Reshaping a nanobody against a flavodoxin fold protein

The target was a flavodoxin fold family protein from Gammaproteobacteria, possibly a single domain of it: MAQRRKLGGKKLILSFTTGAPQALYTADGFFGHAIEEYLLPFETTARLCNLELLAPVYTCGISYADRDADKIAQQKTLAREHAARLIARLNTLVE

The starting binder was a nanobody of 113 residues: QVQLVESGGGLVQPGRSLRLSCAASGYTSNFYLMAWYRQAPGKQRELVASIRLSSLINYADSVKGRFTISRDNGKNTVYLQMNSLKPEDTAVYYCNVNNTDYWGQGTQVTVSS

Predicted complex (target, then binder):
Amino acid sequence: MAQRRKLGGKKLILSFTTGAPQALYTADGFFGHAIEEYLLPFETTARLCNLELLAPVYTCGISYADRDADKIAQQKTLAREHAARLIARLNTLVE
Amino acid sequence: QVQLVESGGGLVQPGRSLRLSCAASGYTSNFYLMAWYRQAPGKQRELVASIRLSSLINYADSVKGRFTISRDNGKNTVYLQMNSLKPEDTAVYYCNVNNTDYWGQGTQVTVSS
């Protein structure tokens, strides 16, 4: 427990994608849980490590199951846009 | 830097209601996790309620059904509607954002006959 302060004052941003569309992540949706419920273990990690937990950067609906060339191209665009959002967020933190 | 200003506390009789507000400033983006804690004299600060951006909410068992947390992202403000207040709810109430070590002055809630 004595080592928790080594990361004190640092910030944590989670960056991830999901295969399933965002609409399925609701109490009434297929998964029955919002995306943020899957992040609760990371909240605990941030608290134990004395990290400020910032809003995640995530993109839903990037599925490997879509083999169509137009869909694959669209998914690559979504991934590039995700990276751009992450970089923009990081730039606001380093000012 | 984050600034937190709690308001809305007061002295009320058991069974009455209060609404707390906390304005958060210092970031240009919305805070992810907003929470209310409380601390009674001689006791440790305890979580009362928490809320995330997509409105995932947790409540302490002792307040569930009586308290309601909400947020206004346009104002970076978190609220706590406290109904059916009991003497056991007497404490200084603090808001917190993003699990930081920063704490404002808090707002006193006293429930007494």

The site combined a helical surface, carrying the target's Glu36, Glu37, Leu40, Glu43 and Arg47, with a loop running from its Asn50 to Pro56. It offered several acidic side chains, a prominent positive charge and a hydrophobic stretch. Residues are numbered sequentially along each chain, without an antibody numbering scheme.

All structures and binding outcomes here were predicted by computer, and none was measured in an assay. Each candidate was built on and compared with the best design so far, called the reference, which at first was the starting nanobody.

The first candidate carried Arg52Tyr and Asp101Asn, and predicted binding was greatly reduced. In the reference, Arg52 in CDR2 formed a salt bridge with the target's Glu43, and Asp101 in CDR3 hydrogen bonded to the target's Asn50. Both charges were removed, and the model could no longer place the nanobody reliably.

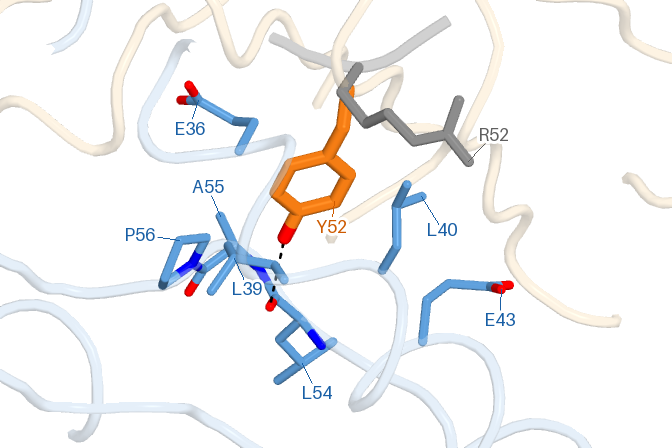
Arg52Tyr near the target's Glu36 and Glu43, with the old side chain gray, the new one orange and target residues blue. Throughout, dashed lines are the polar contacts of just the one model drawn; only those that persist from model to model count as bonds in the text.

Next came Tyr27Leu, Leu33Met, Ser55Arg and Leu56Val, and the modelled interaction got much weaker. Tyr27 in CDR1 had hydrogen bonded to the target's Glu52, which a leucine side chain cannot do. Leu56 in CDR2 had rested against the target's Glu36, Glu37 and Leu40, and valine has less reach. The other two positions had only grazed the target. No dependable pose emerged to separate these effects.

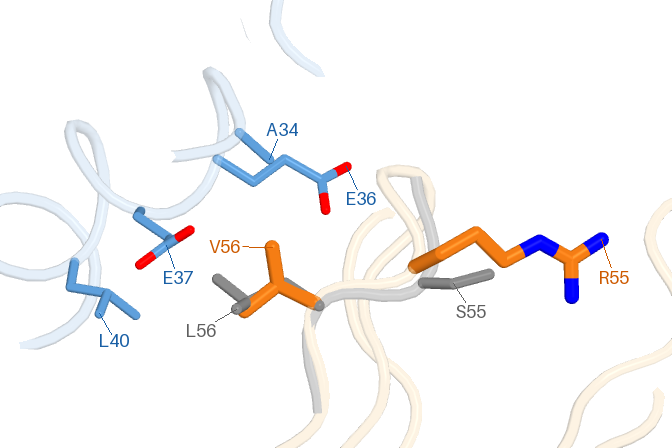
Leu56Val and Ser55Arg, laid onto the reference pose beside the target's Glu36, Glu37 and Leu40.

Ser54Lys with Asn98Asp was predicted to diminish binding sharply. The binder's Ser54 had hydrogen bonded to the target's Glu36. Asn98 in CDR3 had bonded to the target's Glu52 and paired backbone to backbone with its Leu53. The new arrangement was uncertain, but aspartate would lose the amide's hydrogen bond donor and set a negative charge beside a glutamate.

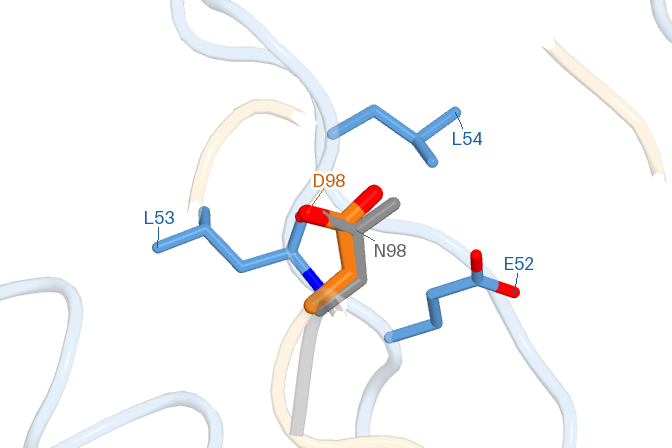
Asn98Asp, laid onto the reference pose beside the target's Glu52 and Leu53.

With Leu53Arg and Asn98Arg, the modelled interface deteriorated severely, leaving no credible pose. The binder's Leu53 had bonded through its backbone to the target's Glu36. Arginines might seem suited to that residue and to the target's Glu52, but Asn98 had fitted closely against the loop, and perhaps size mattered more than charge.

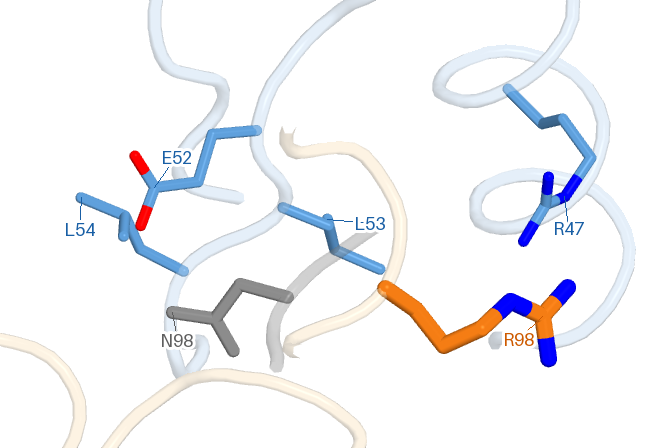
Arg in place of Asn98, laid onto the reference pose near the target's Arg47, Glu52 and Leu53.

Leu33Gly and Arg52Tyr together reduced predicted binding by a wide margin. The salt bridge to the target's Glu43 was again given up, and the complex was left ill defined. Leu33 had only brushed that glutamate, though glycine could have loosened CDR1 next to the well-packed Tyr32.

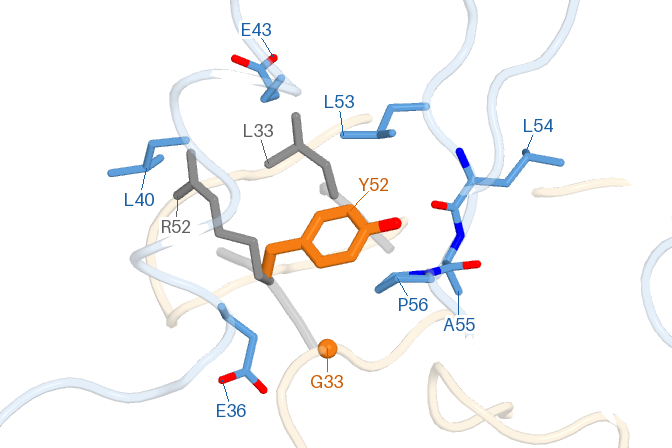
Arg52Tyr and Leu33Gly with the target's Glu36, Leu40 and Glu43.

The candidate with Tyr32Met and Asn99Lys had a far weaker modelled interaction and no settled orientation. The binder's Tyr32 had lain against the target's Glu36 and its stretch from Leu53 to Pro56, a surface that flexible methionine may cover poorly. Asn99 had hydrogen bonded to the target's Arg47, which could repel a lysine.

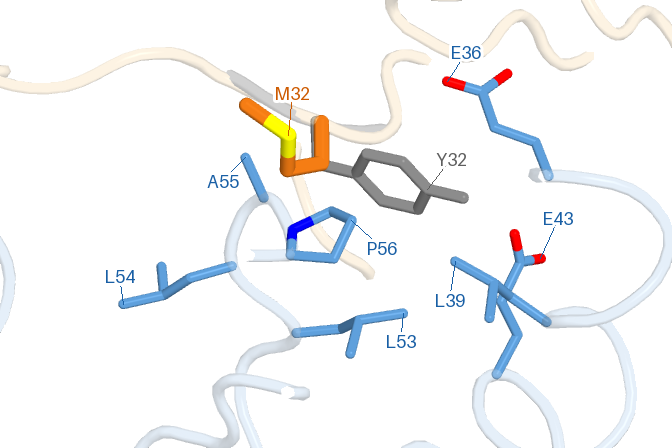
Tyr32Met, laid onto the reference pose by the target's Glu36 and Leu53 to Pro56.

Tyr32Trp, Ser54Tyr, Leu56Ile and Asp101Gly came next, and predicted binding fell steeply. The binder's positions 32, 54 and 56 had all touched the target's Glu36, so two larger rings may have crowded it. Glycine also removed the side chain that had reached the target's Asn50. Without a trustworthy structure, these remained guesses.

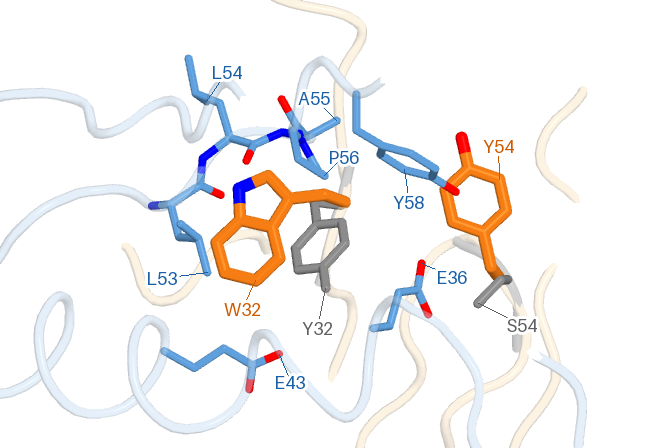
Ser54Tyr and Tyr32Trp, laid onto the reference pose around the target's Glu36 and Pro56.

Under Tyr27His, Leu53Tyr, Ser54Arg and Asp101His, the modelled interface deteriorated. His27 lost tyrosine's hold on the target's Glu52, and His101 made no lasting contact. Tyr53 traded the backbone bond to the target's Glu36 for packing on its Ala55, while Arg54 kept only a backbone bond to that glutamate. The binder's Asn30 and Tyr32 gained contacts, but its Tyr37 let go of the target's Arg47, and its Asn98 came away from the target's Leu53. Those losses apparently outweighed the gains.

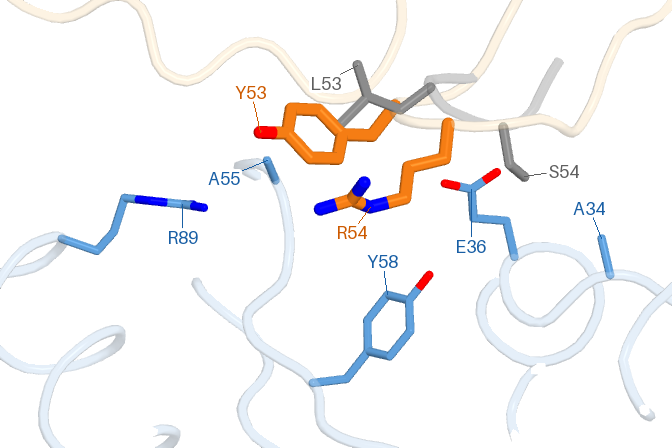
Leu53Tyr and Ser54Arg near the target's Glu36, Ala55 and Tyr58.

The combination of Tyr32Trp, Leu53Ile, Leu56Pro and Asp101Arg was predicted to diminish binding heavily, and the model found no convincing way to dock it. Three of the replaced residues had contacted the target's Glu36, and proline may have bent CDR2 away from it. Arginine also reversed the charge of the residue that had bonded to the target's Asn50.

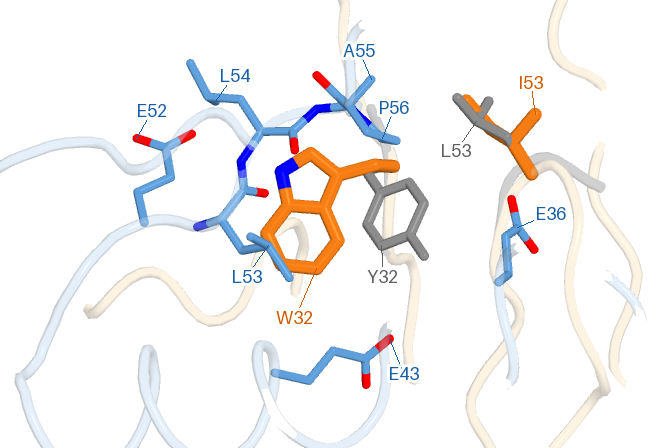
Tyr32Trp and Leu53Ile, laid onto the reference pose by the target's Glu36, Ala55 and Pro56.

Tyr27Phe and Ser54Leu made the modelled interaction much weaker. Each removed a hydroxyl from a residue that had hydrogen bonded to a target glutamate, Glu52 and Glu36 respectively. The pose became unreliable, plausibly because nonpolar groups cannot satisfy a carboxylate.

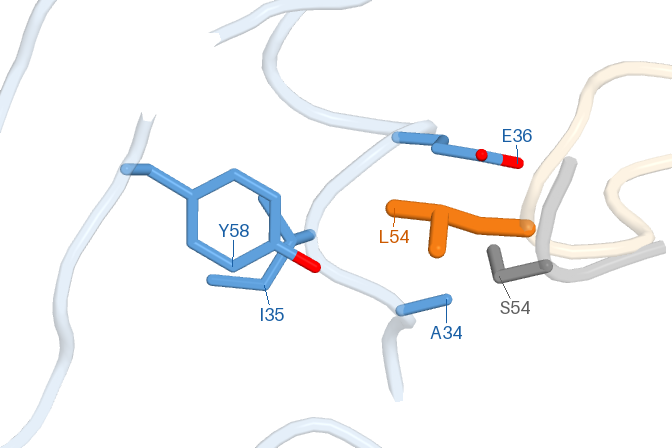
Ser54Leu, laid onto the reference pose next to the target's Ala34 and Glu36.

Tyr32Leu with Leu56Val brought a large drop in predicted binding. Both changes kept hydrophobic character but shortened a packing side chain, one facing the target's loop and the other its helix. The nanobody's position was left in doubt, suggesting that shape counted as well as hydrophobicity.

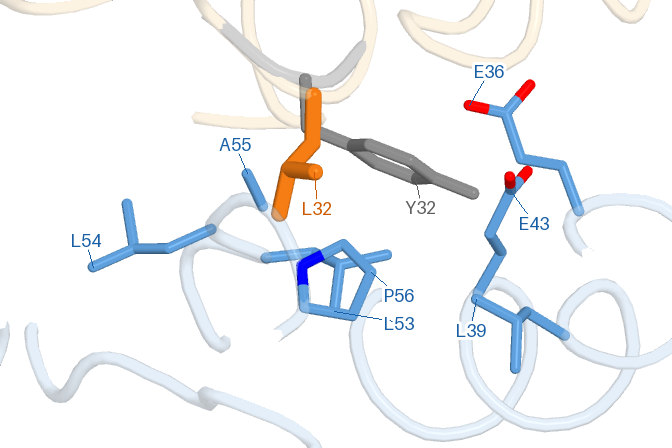
Tyr32Leu, laid onto the reference pose against the target's Glu36 and Leu53 to Pro56.

After Tyr27Phe, Tyr32Trp, Ser54Tyr and Asp101Gln, the modelled interface deteriorated badly. These changes disturbed the partners of the target's Glu52, Glu36 and Asn50 at once, along with the ring on its loop. No clear complex remained to show which mattered most.

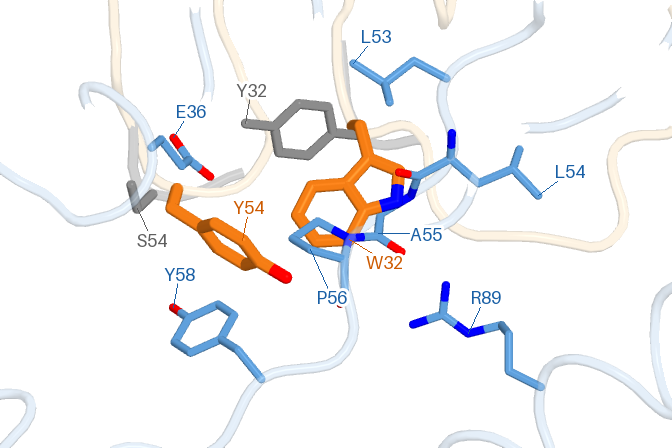
Tyr32Trp and Ser54Tyr, laid onto the reference pose near the target's Glu36, Pro56 and Tyr58.

For Ser29Glu, Leu33Gly, Arg52Tyr and Ile57Thr, predicted binding was strongly reduced. Neither Ser29 nor Ile57 had been in steady contact with the target. The other two changes had already left the pose unresolved on their own, and these additions did not restore it.

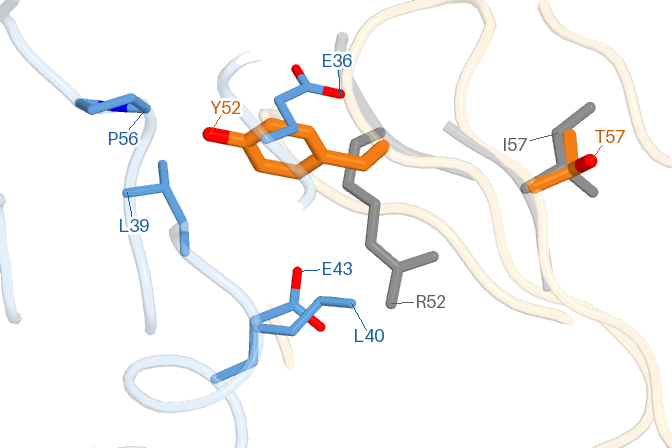
Arg52Tyr and Ile57Thr, laid onto the reference pose near the target's Glu36, Leu40 and Glu43.

Leu33Arg with Asp101Asn was predicted to boost binding. Where leucine had grazed the target's Glu43, Arg33 sat close to the like charge of its Arg47, and Asn101 lost the bond to the target's Asn50, so the changed residues' own contacts did not explain the gain. Elsewhere, the binder's Asn30 paired its backbone with the target's Ala55, and Tyr32 left the target's Glu36 and Pro56 to hydrogen bond with its Glu43. The binder's Tyr37 lost its bond to the target's Arg47. This candidate became the reference.

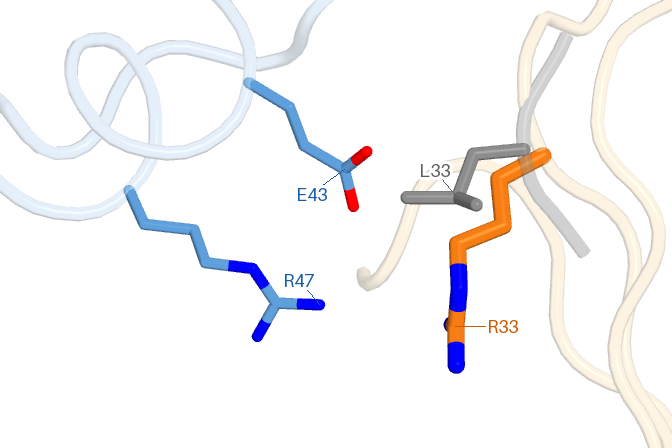
Leu33Arg with the target's Glu43 and Arg47.

With Tyr32Ile and Leu53Phe, the modelled interaction got far weaker and could not be pinned to a pose. Isoleucine could not supply tyrosine's bond to the target's Glu43 or its flat packing surface. The binder's Leu53 now lay against the target's Glu36, Ala55 and Pro56, where phenylalanine may have been too bulky.

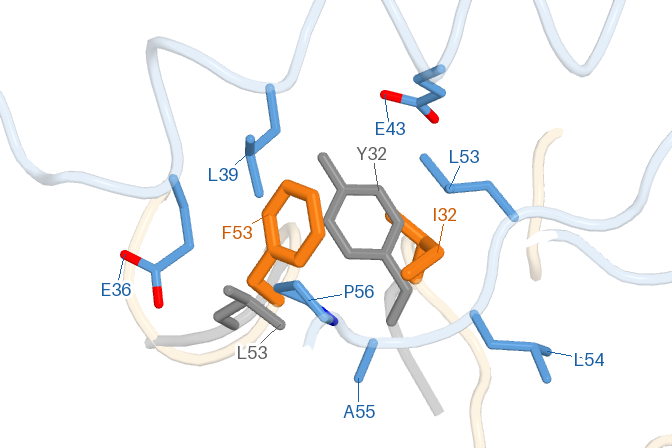
Tyr32Ile and Leu53Phe near the target's Glu36, Glu43, Ala55 and Pro56.

Arg52Tyr, Asn58Leu, Asn96Asp and Asn99Ser followed, and the modelled interface improved. The pose shifted. Arg52 had bridged to the target's Glu43 but also sat near its Arg47; Tyr52 hydrogen bonded to that glutamate and packed against Glu36 without the repulsion. Two previously idle positions joined in, as Leu58 leaned on the target's Glu37 and Asp96 formed a salt bridge with its Arg47. Position 99 moved from the target's Arg47 to its Glu43, and Tyr32 returned to the target's Glu36 and Pro56, while the bonds that it and Asn30 had recently gained were lost.

Arg52Tyr had appeared in three losing candidates, all without Arg33. Here Arg33 supplied a salt bridge to the target's Glu43, which may have made room for a neutral residue at 52, although no change was isolated. All four were carried into the new reference.

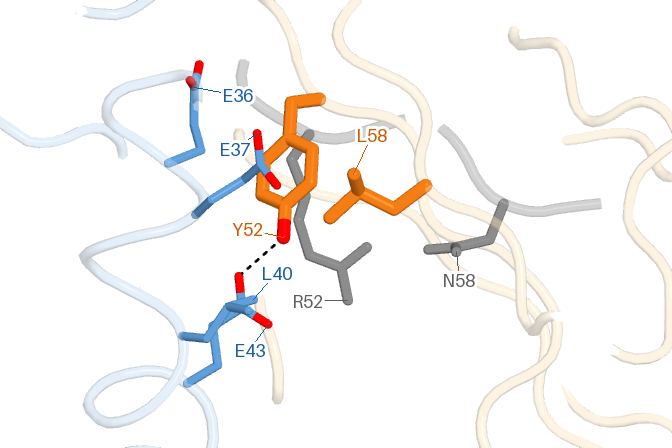
Arg52Tyr and Asn58Leu with the target's Glu36, Glu37, Leu40 and Glu43.

Arg33Lys and Tyr52Lys greatly reduced predicted binding. Both lysines formed salt bridges with the target's Glu43, but neither packed against it as the old residues had. The pose moved, and the binder's Leu58 and Ser99 lost their contacts with the target's Glu37 and Glu43. Charge pairing alone seemed a poor substitute for close fit.

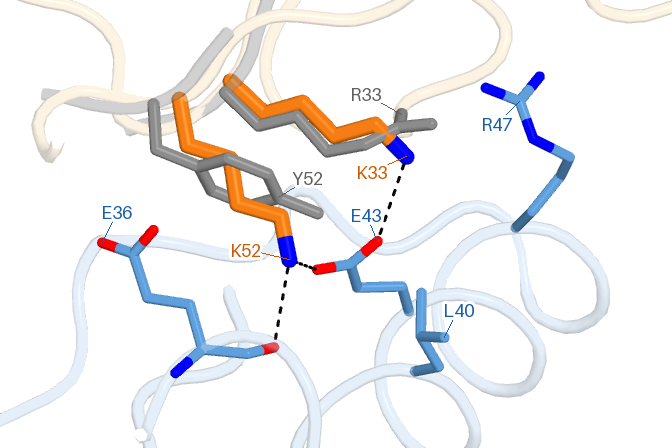
Tyr52Lys and Arg33Lys near the target's Glu36, Glu43 and Arg47.

With Ile57Thr and Thr100Ser, predicted binding improved. Position 57 stayed clear of the target, and Ser100 kept threonine's backbone bond to the target's Arg47 and its packing on Glu52. The binder's Tyr27 gained packing on that glutamate, while Asn101 stopped packing on the target's Arg47. Such small differences did not clearly account for the result. Both changes were kept.

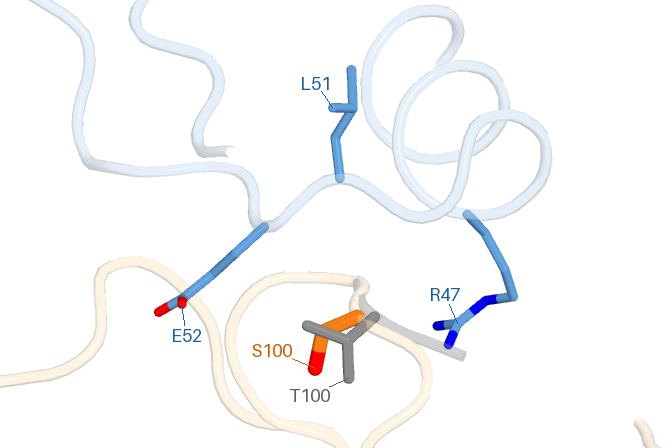
Thr100Ser beside the target's Arg47, Leu51 and Glu52.

That candidate was the best overall, with a confidently modelled interface and predicted binding far above the start. It carried Leu33Arg, Arg52Tyr, Ile57Thr, Asn58Leu, Asn96Asp, Asn99Ser, Thr100Ser and Asp101Asn.

Its sequence was: QVQLVESGGGLVQPGRSLRLSCAASGYTSNFYRMAWYRQAPGKQRELVASIYLSSLTLYADSVKGRFTISRDNGKNTVYLQMNSLKPEDTAVYYCDVNSSNYWGQGTQVTVSS

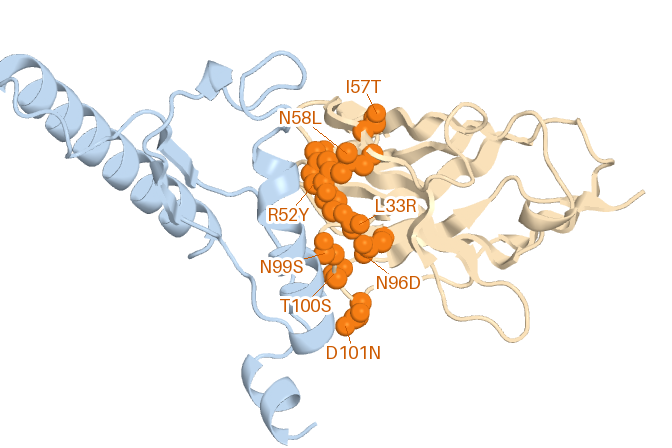
The whole final complex, with the target pale blue, the binder pale orange and side chains that differ from the start as orange spheres.

For this target, the predictions favored tyrosine at binder position 32, spread over the target's Glu36 and its loop from Leu53 to Pro56. They favored hydrogen bond donors facing the glutamates: the binder's Tyr27 and Asn98 at Glu52, Ser54 at Glu36, and Tyr52 at Glu43, supported by the charge of Arg33. The target's Arg47 was met by the binder's acidic Asp96, its framework Tyr37 and Trp103, and the small polar Ser100 and Asn101. Leucines at binder positions 56 and 58 supplied packing around the target's Ala34, Glu36 and Glu37.

The predictions disfavored candidates that replaced the binder's Tyr27, Tyr32, Leu53 or Leu56, enlarged Ser54, put a charge at 98, or set lysines at both 33 and 52. Since changes always came in groups, these are patterns rather than verdicts on single residues. Taken together, they favored side chains that both packed against the target's charged residues and bonded to them, over simply adding positive charge to face an acidic surface.